The target is shikimate kinase from Flavobacteriaceae.

Target sequence: MRIALVGYMGSGKSTVGRLLAENLGVSFTDLDDYIVARLGQSIPEVFREKGEIYFRKQEHRLLKEWLQSGESGVLALGGGTPCYAGNMELLLAQADAVCYLQVSVPELARRLRQGQESRPLIAHLHPEELPEFIGKHLFERAPFYARAMHVLPADKHSPEELAAQILEKVS

Starting nanobody binder, numbered sequentially rather than by an antibody scheme: QLQLVESGGGLVQAGGSLRLSCTASGSVYTWGWFRQGPGKEREFVAYILVIIPITYYADSVKGRFTISRDNAKNTLYLQMNSLKSEDTAVYYCAANPAGSPPGAFVWGKGTRVTVSS

Co-folded model of the target and the binder:
Amino acid sequence: MRIALVGYMGSGKSTVGRLLAENLGVSFTDLDDYIVARLGQSIPEVFREKGEIYFRKQEHRLLKEWLQSGESGVLALGGGTPCYAGNMELLLAQADAVCYLQVSVPELARRLRQGQESRPLIAHLHPEELPEFIGKHLFERAPFYARAMHVLPADKHSPEELAAQILEKVS
Amino acid sequence: QLQLVESGGGLVQAGGSLRLSCTASGSVYTWGWFRQGPGKEREFVAYILVIIPITYYADSVKGRFTISRDNAKNTLYLQMNSLKSEDTAVYYCAANPAGSPPGAFVWGKGTRVTVSS
């Protein structure tokens, strides 16, 4: 059984994914970490040195490899991954479940204020600018996430509750 | 060549209501409203996903504004209630054309809303 989690940064994909994998007795993989390990470079370094087209090709190839491994697991995708290179189509064709952790713009802004300085996309923004940046960025990306097999509103649910909801849907 | 045409702006007293409309010439994935007040940066107001009926609202308008759409007319609405002077802005319709990659969204020309005390 292969379960993919999609959603914006700050939606809790890794936290929910680890709990879900633990409940199912399967592995958890963060796709960005998997890519970094396989390429031997950080994602910003790959973009800078090899360019975006190269990165998206490797991302698609490694996603396909994970999906076709024959092993059960939970995969958390980076926020951009579903939006490019036919990756959402690949997930829908080959994963057993694709779950969108849907979080509102105000709640994402509240969450992302914590540790904002460590996130390259938003580190330079004044905290009052977060809702507009997130609103505009999510406006572009949400159509891809919304194609998920399951959409889970996450604003007022703990990671444990969300993992249990996903477990119920895939059972 | 997606085109968006807004209407419904005007002058209204504080506490009053207006309904904005935006008609699209083609299919869209995400569809919504932004605004730019005098001397301010453009800000997110509300938008809706077309594939599934999920809505997003800015905190400043939640509970007062309601976004909705009419599929038959390919028209997006913004019902604005309990208007305040800080709601004075040019309101822009925005949409992602169906089939477009991220960042390819289109803007309307805007409709002006003025809220007087």

All structures and binding changes here are computed predictions, not measurements.

## Mutant 1: I54H

Binder residue I54 rests against the target's Q102. Were the binder to carry I54H, how would it fare relative to the starting sequence?

Result: Likely far worse. The mutant cannot be placed reliably on the target, which suggests that a polar ring is a poor replacement for isoleucine's branched hydrocarbon here. The starting design remains the parent sequence, the best so far and the basis of the next mutant.

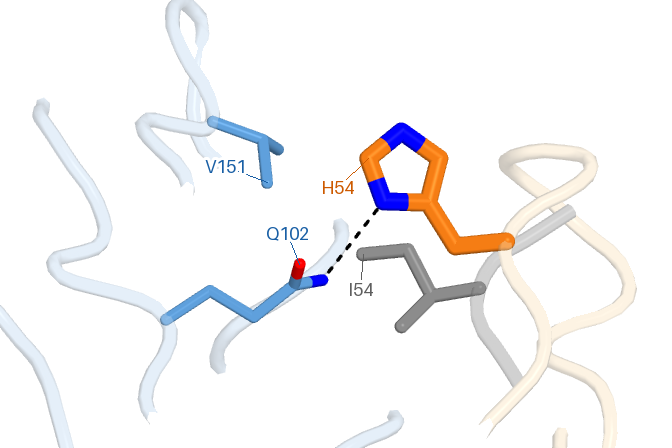
I54H beside target Q102 and V151, with the old side chain gray, the new one orange and target residues blue. Each close-up shows one of several predicted models, with close polar atoms joined by dashes; some don't hold up in repeat predictions, and the text doesn't count them.

## Mutant 2: Y47K, P102I

Binder Y47 lies against target G135 and F139 and hydrogen-bonds to their backbone, while binder P102 meets target C83 and F144. Is the interaction likely to be reinforced by Y47K with P102I?

Result: No, likely greatly undermined. No dependable binding arrangement emerges, and both substitutions are dropped. Flexible, charged lysine may be unable to replace tyrosine's ring and hydroxyl, though this mutant isolates neither change.

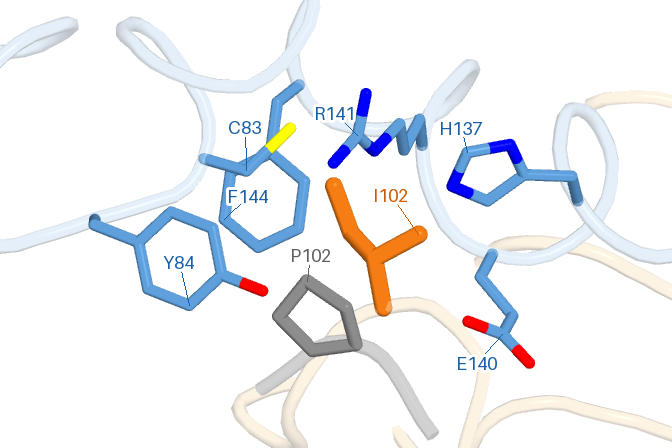
P102I overlaid on the parent's pose, near target C83, Y84, E140 and F144.

## Mutant 3: L49F, I54T, S100Y

Binder L49 touches target A142, binder I54 touches target Q102, and binder S100 grazes target F144. What is the predicted effect of L49F, I54T and S100Y on binding?

Result: Negative, strongly so. The modelled placement is uncertain, and the parent sequence stays. The added rings might crowd the interface, or threonine might offer too little nonpolar surface.

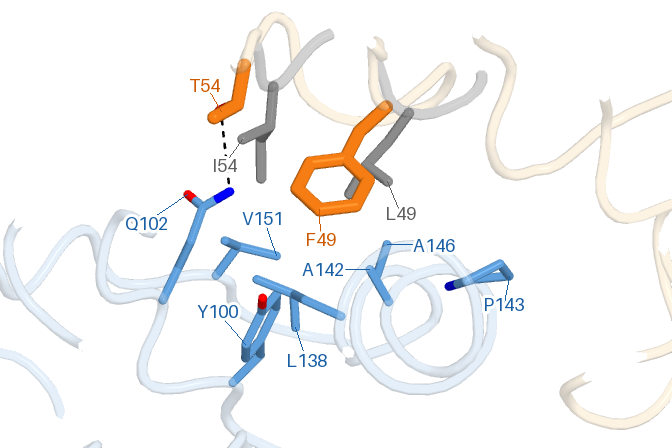
L49F and I54T among target residues including Q102, A142, P143 and V151.

## Mutant 4: I54S

Binder I54, which contacts target Q102, becomes serine. Which label fits the prediction for I54S: beneficial, detrimental or neutral?

Result: Detrimental, by a wide margin. No reliable complex is predicted, so isoleucine stays. Polar replacements both small and large fare badly, suggesting that isoleucine's shape or hydrophobicity matters.

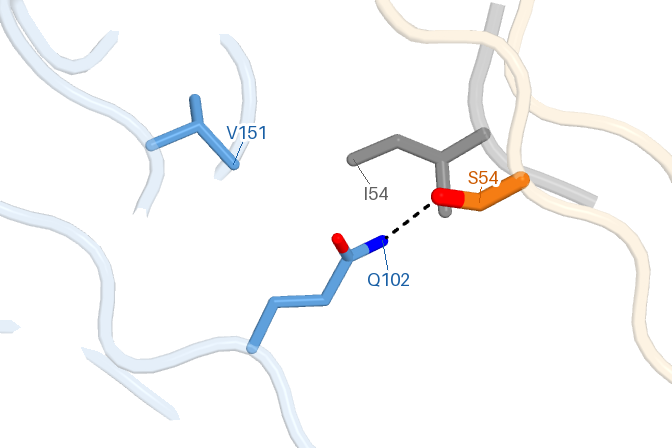
I54S beside target Q102 and V151.

## Mutant 5: T30I, I51R

Binder T30 touches target F139 and P143 and hydrogen-bonds to the F139 backbone. Binder I51 leans on target R147. Is predicted binding better after T30I and I51R, or not?

Result: Better, yes. I30 keeps both neighbours without the hydrogen bond, and R51 only brushes target A146 and R147. Binder F44 trades target V105, E132 and G135 for K136. Isoleucine may suit the nonpolar rings of F139 and P143, but neither substitution can be credited alone. Both enter the parent sequence.

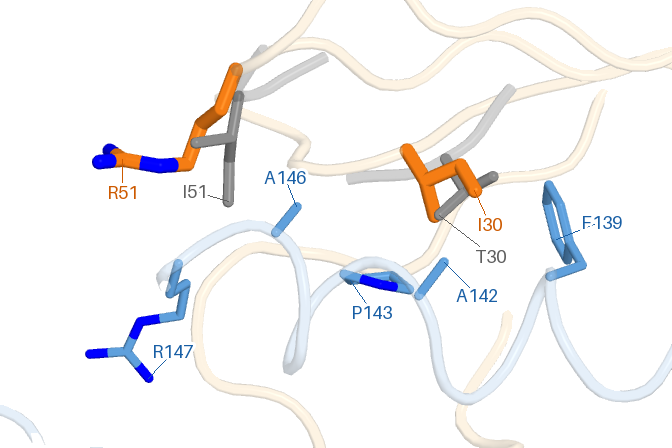
T30I and I51R with target F139, P143, A146 and R147.

## Mutant 6: A98I, P102M, F105T

Binder A98 has no lasting target contact. Binder P102 meets target C83, Y84 and F144, and binder F105 covers target F139 and E140. Do A98I, P102M and F105T improve complementarity at the interface?

Result: Yes, predicted binding improves. M102 keeps proline's partners and adds target E140, T105 skims F139, and I98 makes no stable contact. Binder F44 returns from target K136 to E132 and G135. Methionine's reach may help, although its share is unknown. All three are carried forward.

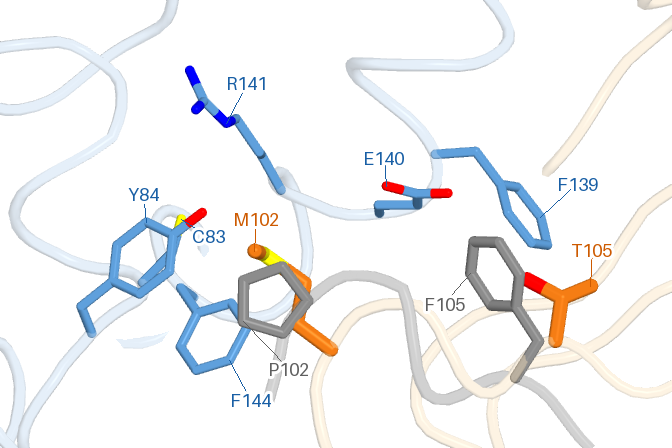
P102M and F105T with target C83, Y84, F139, E140 and F144.

## Mutant 7: I54L, A95W, G103K

Binder I54 now contacts target Q102 and V151, while binder A95 and G103 graze target F139 and E140, respectively. Were the binder to carry I54L, A95W and G103K, how would it fare relative to the parent sequence?

Result: Likely far worse, so none is kept. L54 only skims target Y100, Q102 and V151, W95 still just grazes F139, and K103 finds no steady partner. Binder M102 loses target C83 and F144. Leucine's different branching may fit poorly, or the added bulk elsewhere may shift the loop carrying M102.

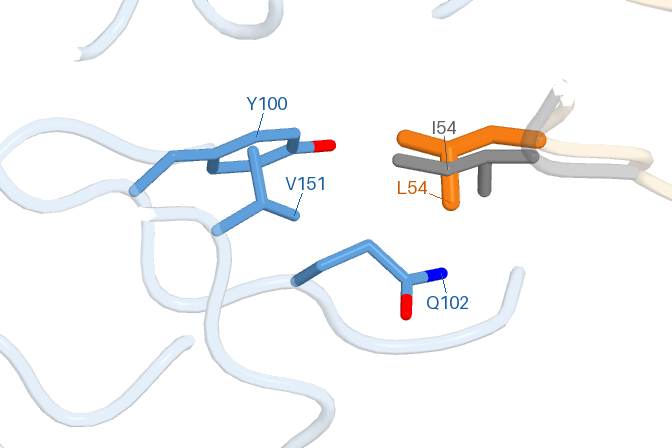
I54L beside target Y100, Q102 and V151.

## Mutant 8: M102S, A104Y

Binder M102 lies against target C83, Y84, E140 and F144, whereas binder A104 has no regular partner. Is the interaction likely to be reinforced by M102S with A104Y?

Result: No, likely left about as is. S102 retains only F144, and Y104 makes no lasting contact. The contacts do not explain why the smaller footprint costs so little. The parent sequence is retained.

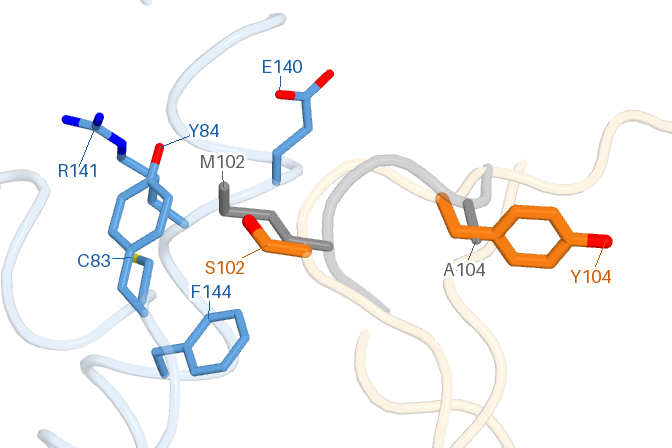
M102S and A104Y with target C83, Y84, E140 and F144.

## Mutant 9: Y47H, G103P, T105V

Binder Y47 sits on target G135 and F139, hydrogen-bonded to their backbone. Binder G103 and T105 lightly touch target E140 and F139, respectively. What is the expected effect of Y47H, G103P and T105V on binding?

Result: Strongly negative. The mutant has no trustworthy modelled position and is discarded. Histidine may be too short to reproduce tyrosine's hydrogen bonds, and proline could also distort its loop.

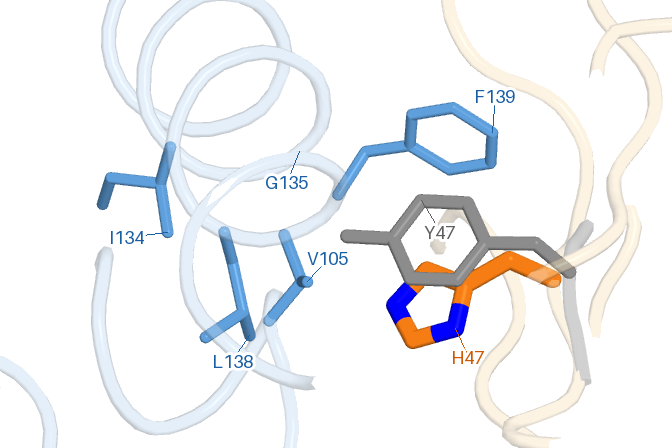
Y47H overlaid on the parent's pose, near target G135, L138 and F139.

## Mutant 10: P53D

Binder P53 makes no consistent contact with the target. Is P53D predicted to be beneficial, detrimental or neutral?

Result: Beneficial. D53 has no steady partner either, but neighbouring binder I52 regains contact with target A146. The effect is probably indirect, perhaps because removing proline's backbone constraint lets the loop settle. P53D joins the parent sequence.

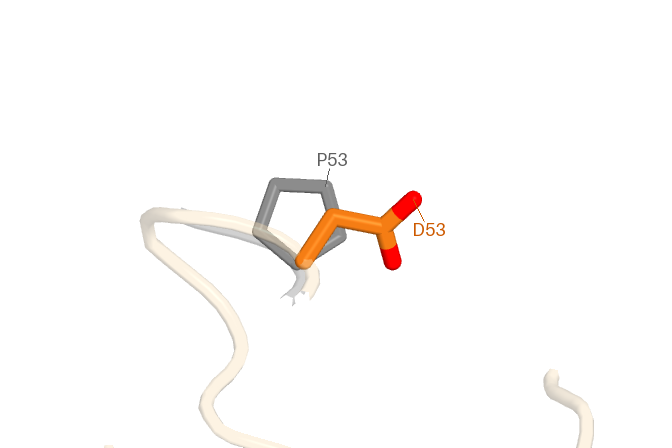
P53D, with no target residue near enough to be drawn.

## Mutant 11: I52D, M102I

Binder I52 nestles against target Y100, A146 and V151, and binder M102 against target C83, Y84, E140, R141 and F144. Is predicted binding better after I52D and M102I, or not?

Result: Not better; about unchanged. D52 merely brushes V151, while I102 keeps all of methionine's partners except R141. Target P143 exchanges binder L49 for binder N96. The nonpolar contacts at position 52 seem dispensable, unless the substitutions offset each other. Neither is kept.

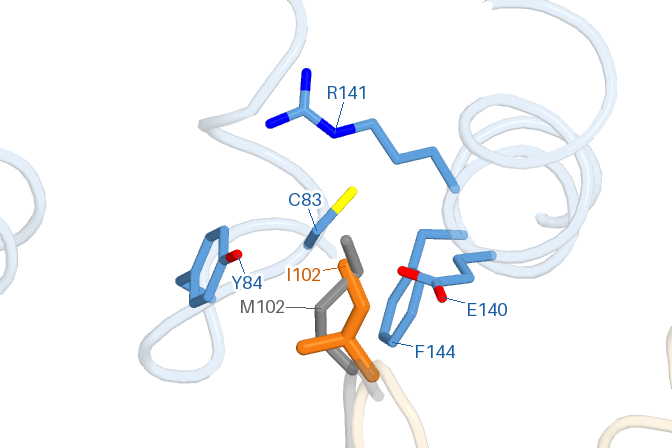
M102I with target C83, Y84, E140, R141 and F144.

## Mutant 12: I52L

Binder I52, touching target Y100, A146 and V151, becomes its isomer leucine. Does I52L improve complementarity at the interface?

Result: No, predicted binding is essentially unchanged. L52 has the same partners, suggesting that branching matters little here. Binder L49 loses target P143, and binder Y56 loses its hydrogen bond to target Y100, at no evident cost. The parent sequence stands.

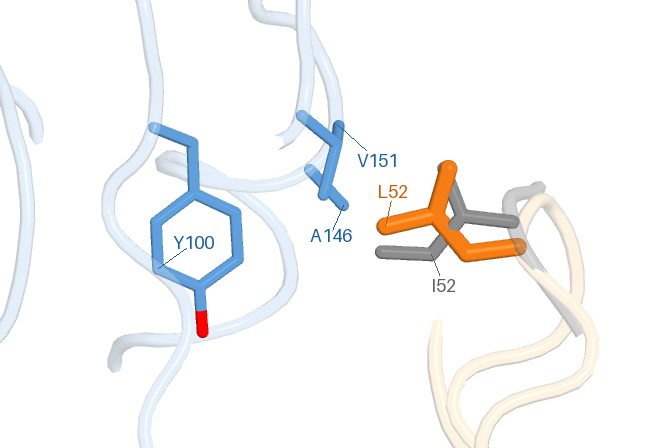
I52L beside target Y100, A146 and V151.

## Mutant 13: Y47L

Binder Y47 both contacts target G135 and F139 and hydrogen-bonds to their backbone. Were the binder to carry Y47L, how would it compare with the parent sequence?

Result: Likely far worse. L47 touches only F139 and loses the hydrogen bonds. New contacts from binder R51 to target R147 and binder Y56 to target Q102 do not compensate. This single substitution suggests that hydrophobicity cannot replace tyrosine's reach and hydroxyl, and Y47 stays.

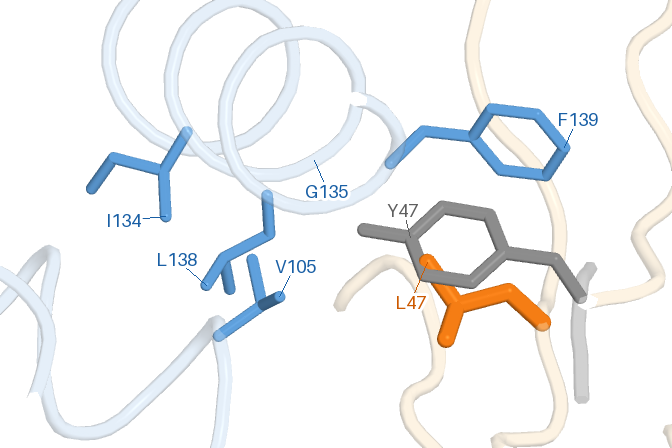
Y47L near target G135, L138 and F139.

## Mutant 14: W31I

Binder W31 makes only glancing contact with target F139. Is the interaction likely to be reinforced by W31I?

Result: Yes, likely reinforced. I31 touches F139 just as lightly, so the contacts offer no explanation. A smaller side chain might let nearby binder residues sit more comfortably. W31I is carried forward.

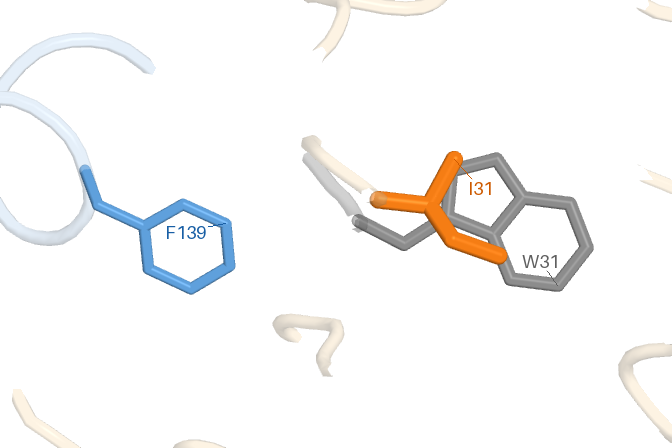
W31I beside target F139.

## Mutant 15: Y29D, M102Y, G103R

Binder Y29 rests on target P143, binder M102 meets target C83, Y84, E140 and F144, and binder G103 grazes E140. What is the predicted effect of Y29D, M102Y and G103R on binding?

Result: Positive. Y102 keeps methionine's partners and also contacts and hydrogen-bonds to target R141. D29 still meets P143, R103 brushes Y84 and E140, and binder D59 loses target P106. Tyrosine's added bond may help, as may arginine's charge near acidic E140, but their effects are not separated. All three are kept.

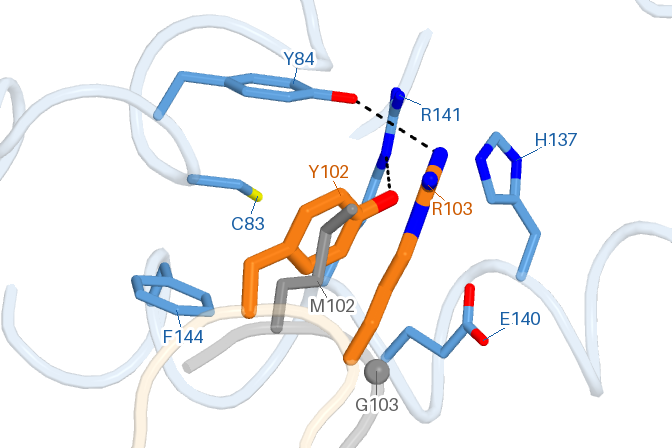
M102Y and G103R with target C83, Y84, E140, R141 and F144.

## What the target wants from a binder

Mutant 15 is the best design overall, with a confidently modelled interface and far better predicted binding than the start. It carries Y29D, T30I, W31I, I51R, P53D, A98I, P102Y, G103R and F105T.

Final sequence: QLQLVESGGGLVQAGGSLRLSCTASGSVDIIGWFRQGPGKEREFVAYILVRIDITYYADSVKGRFTISRDNAKNTLYLQMNSLKSEDTAVYYCAANPIGSPYRATVWGKGTRVTVSS

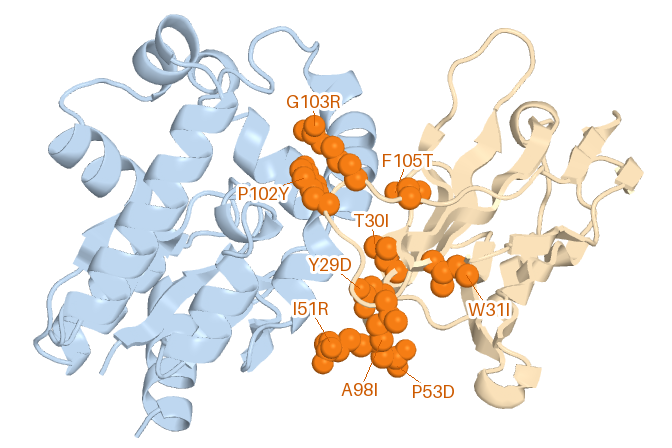
The final complex, with the target pale blue, the binder pale orange and side chains that differ from the start as orange spheres.

The predictions favor a largely nonpolar surround for target F139, supplied by binder I30, F34, Y47, A94 and T105. Binder F44 and Y56 extend the interface with aromatic contacts, F44 hydrogen-bonding through its backbone to target E132, and Y56 hydrogen-bonding to target Y100 and Q102.

The clearest preferences are tyrosine at binder position 47, reaching the backbone of a target helix, and isoleucine at 54, against target Q102. Every mutant that replaces either fares far worse, so avoid changing them, particularly to leucine at 47 or a polar residue at 54.

Binder positions 52 and 102 appear more forgiving. Isoleucine and leucine serve about equally at 52. The best design has tyrosine at 102, against the target patch around Y84, R141 and F144, though that substitution is never tested alone. At the margins of the interface, the predictions favor isoleucine over tryptophan at binder position 31 and aspartate over proline at 53.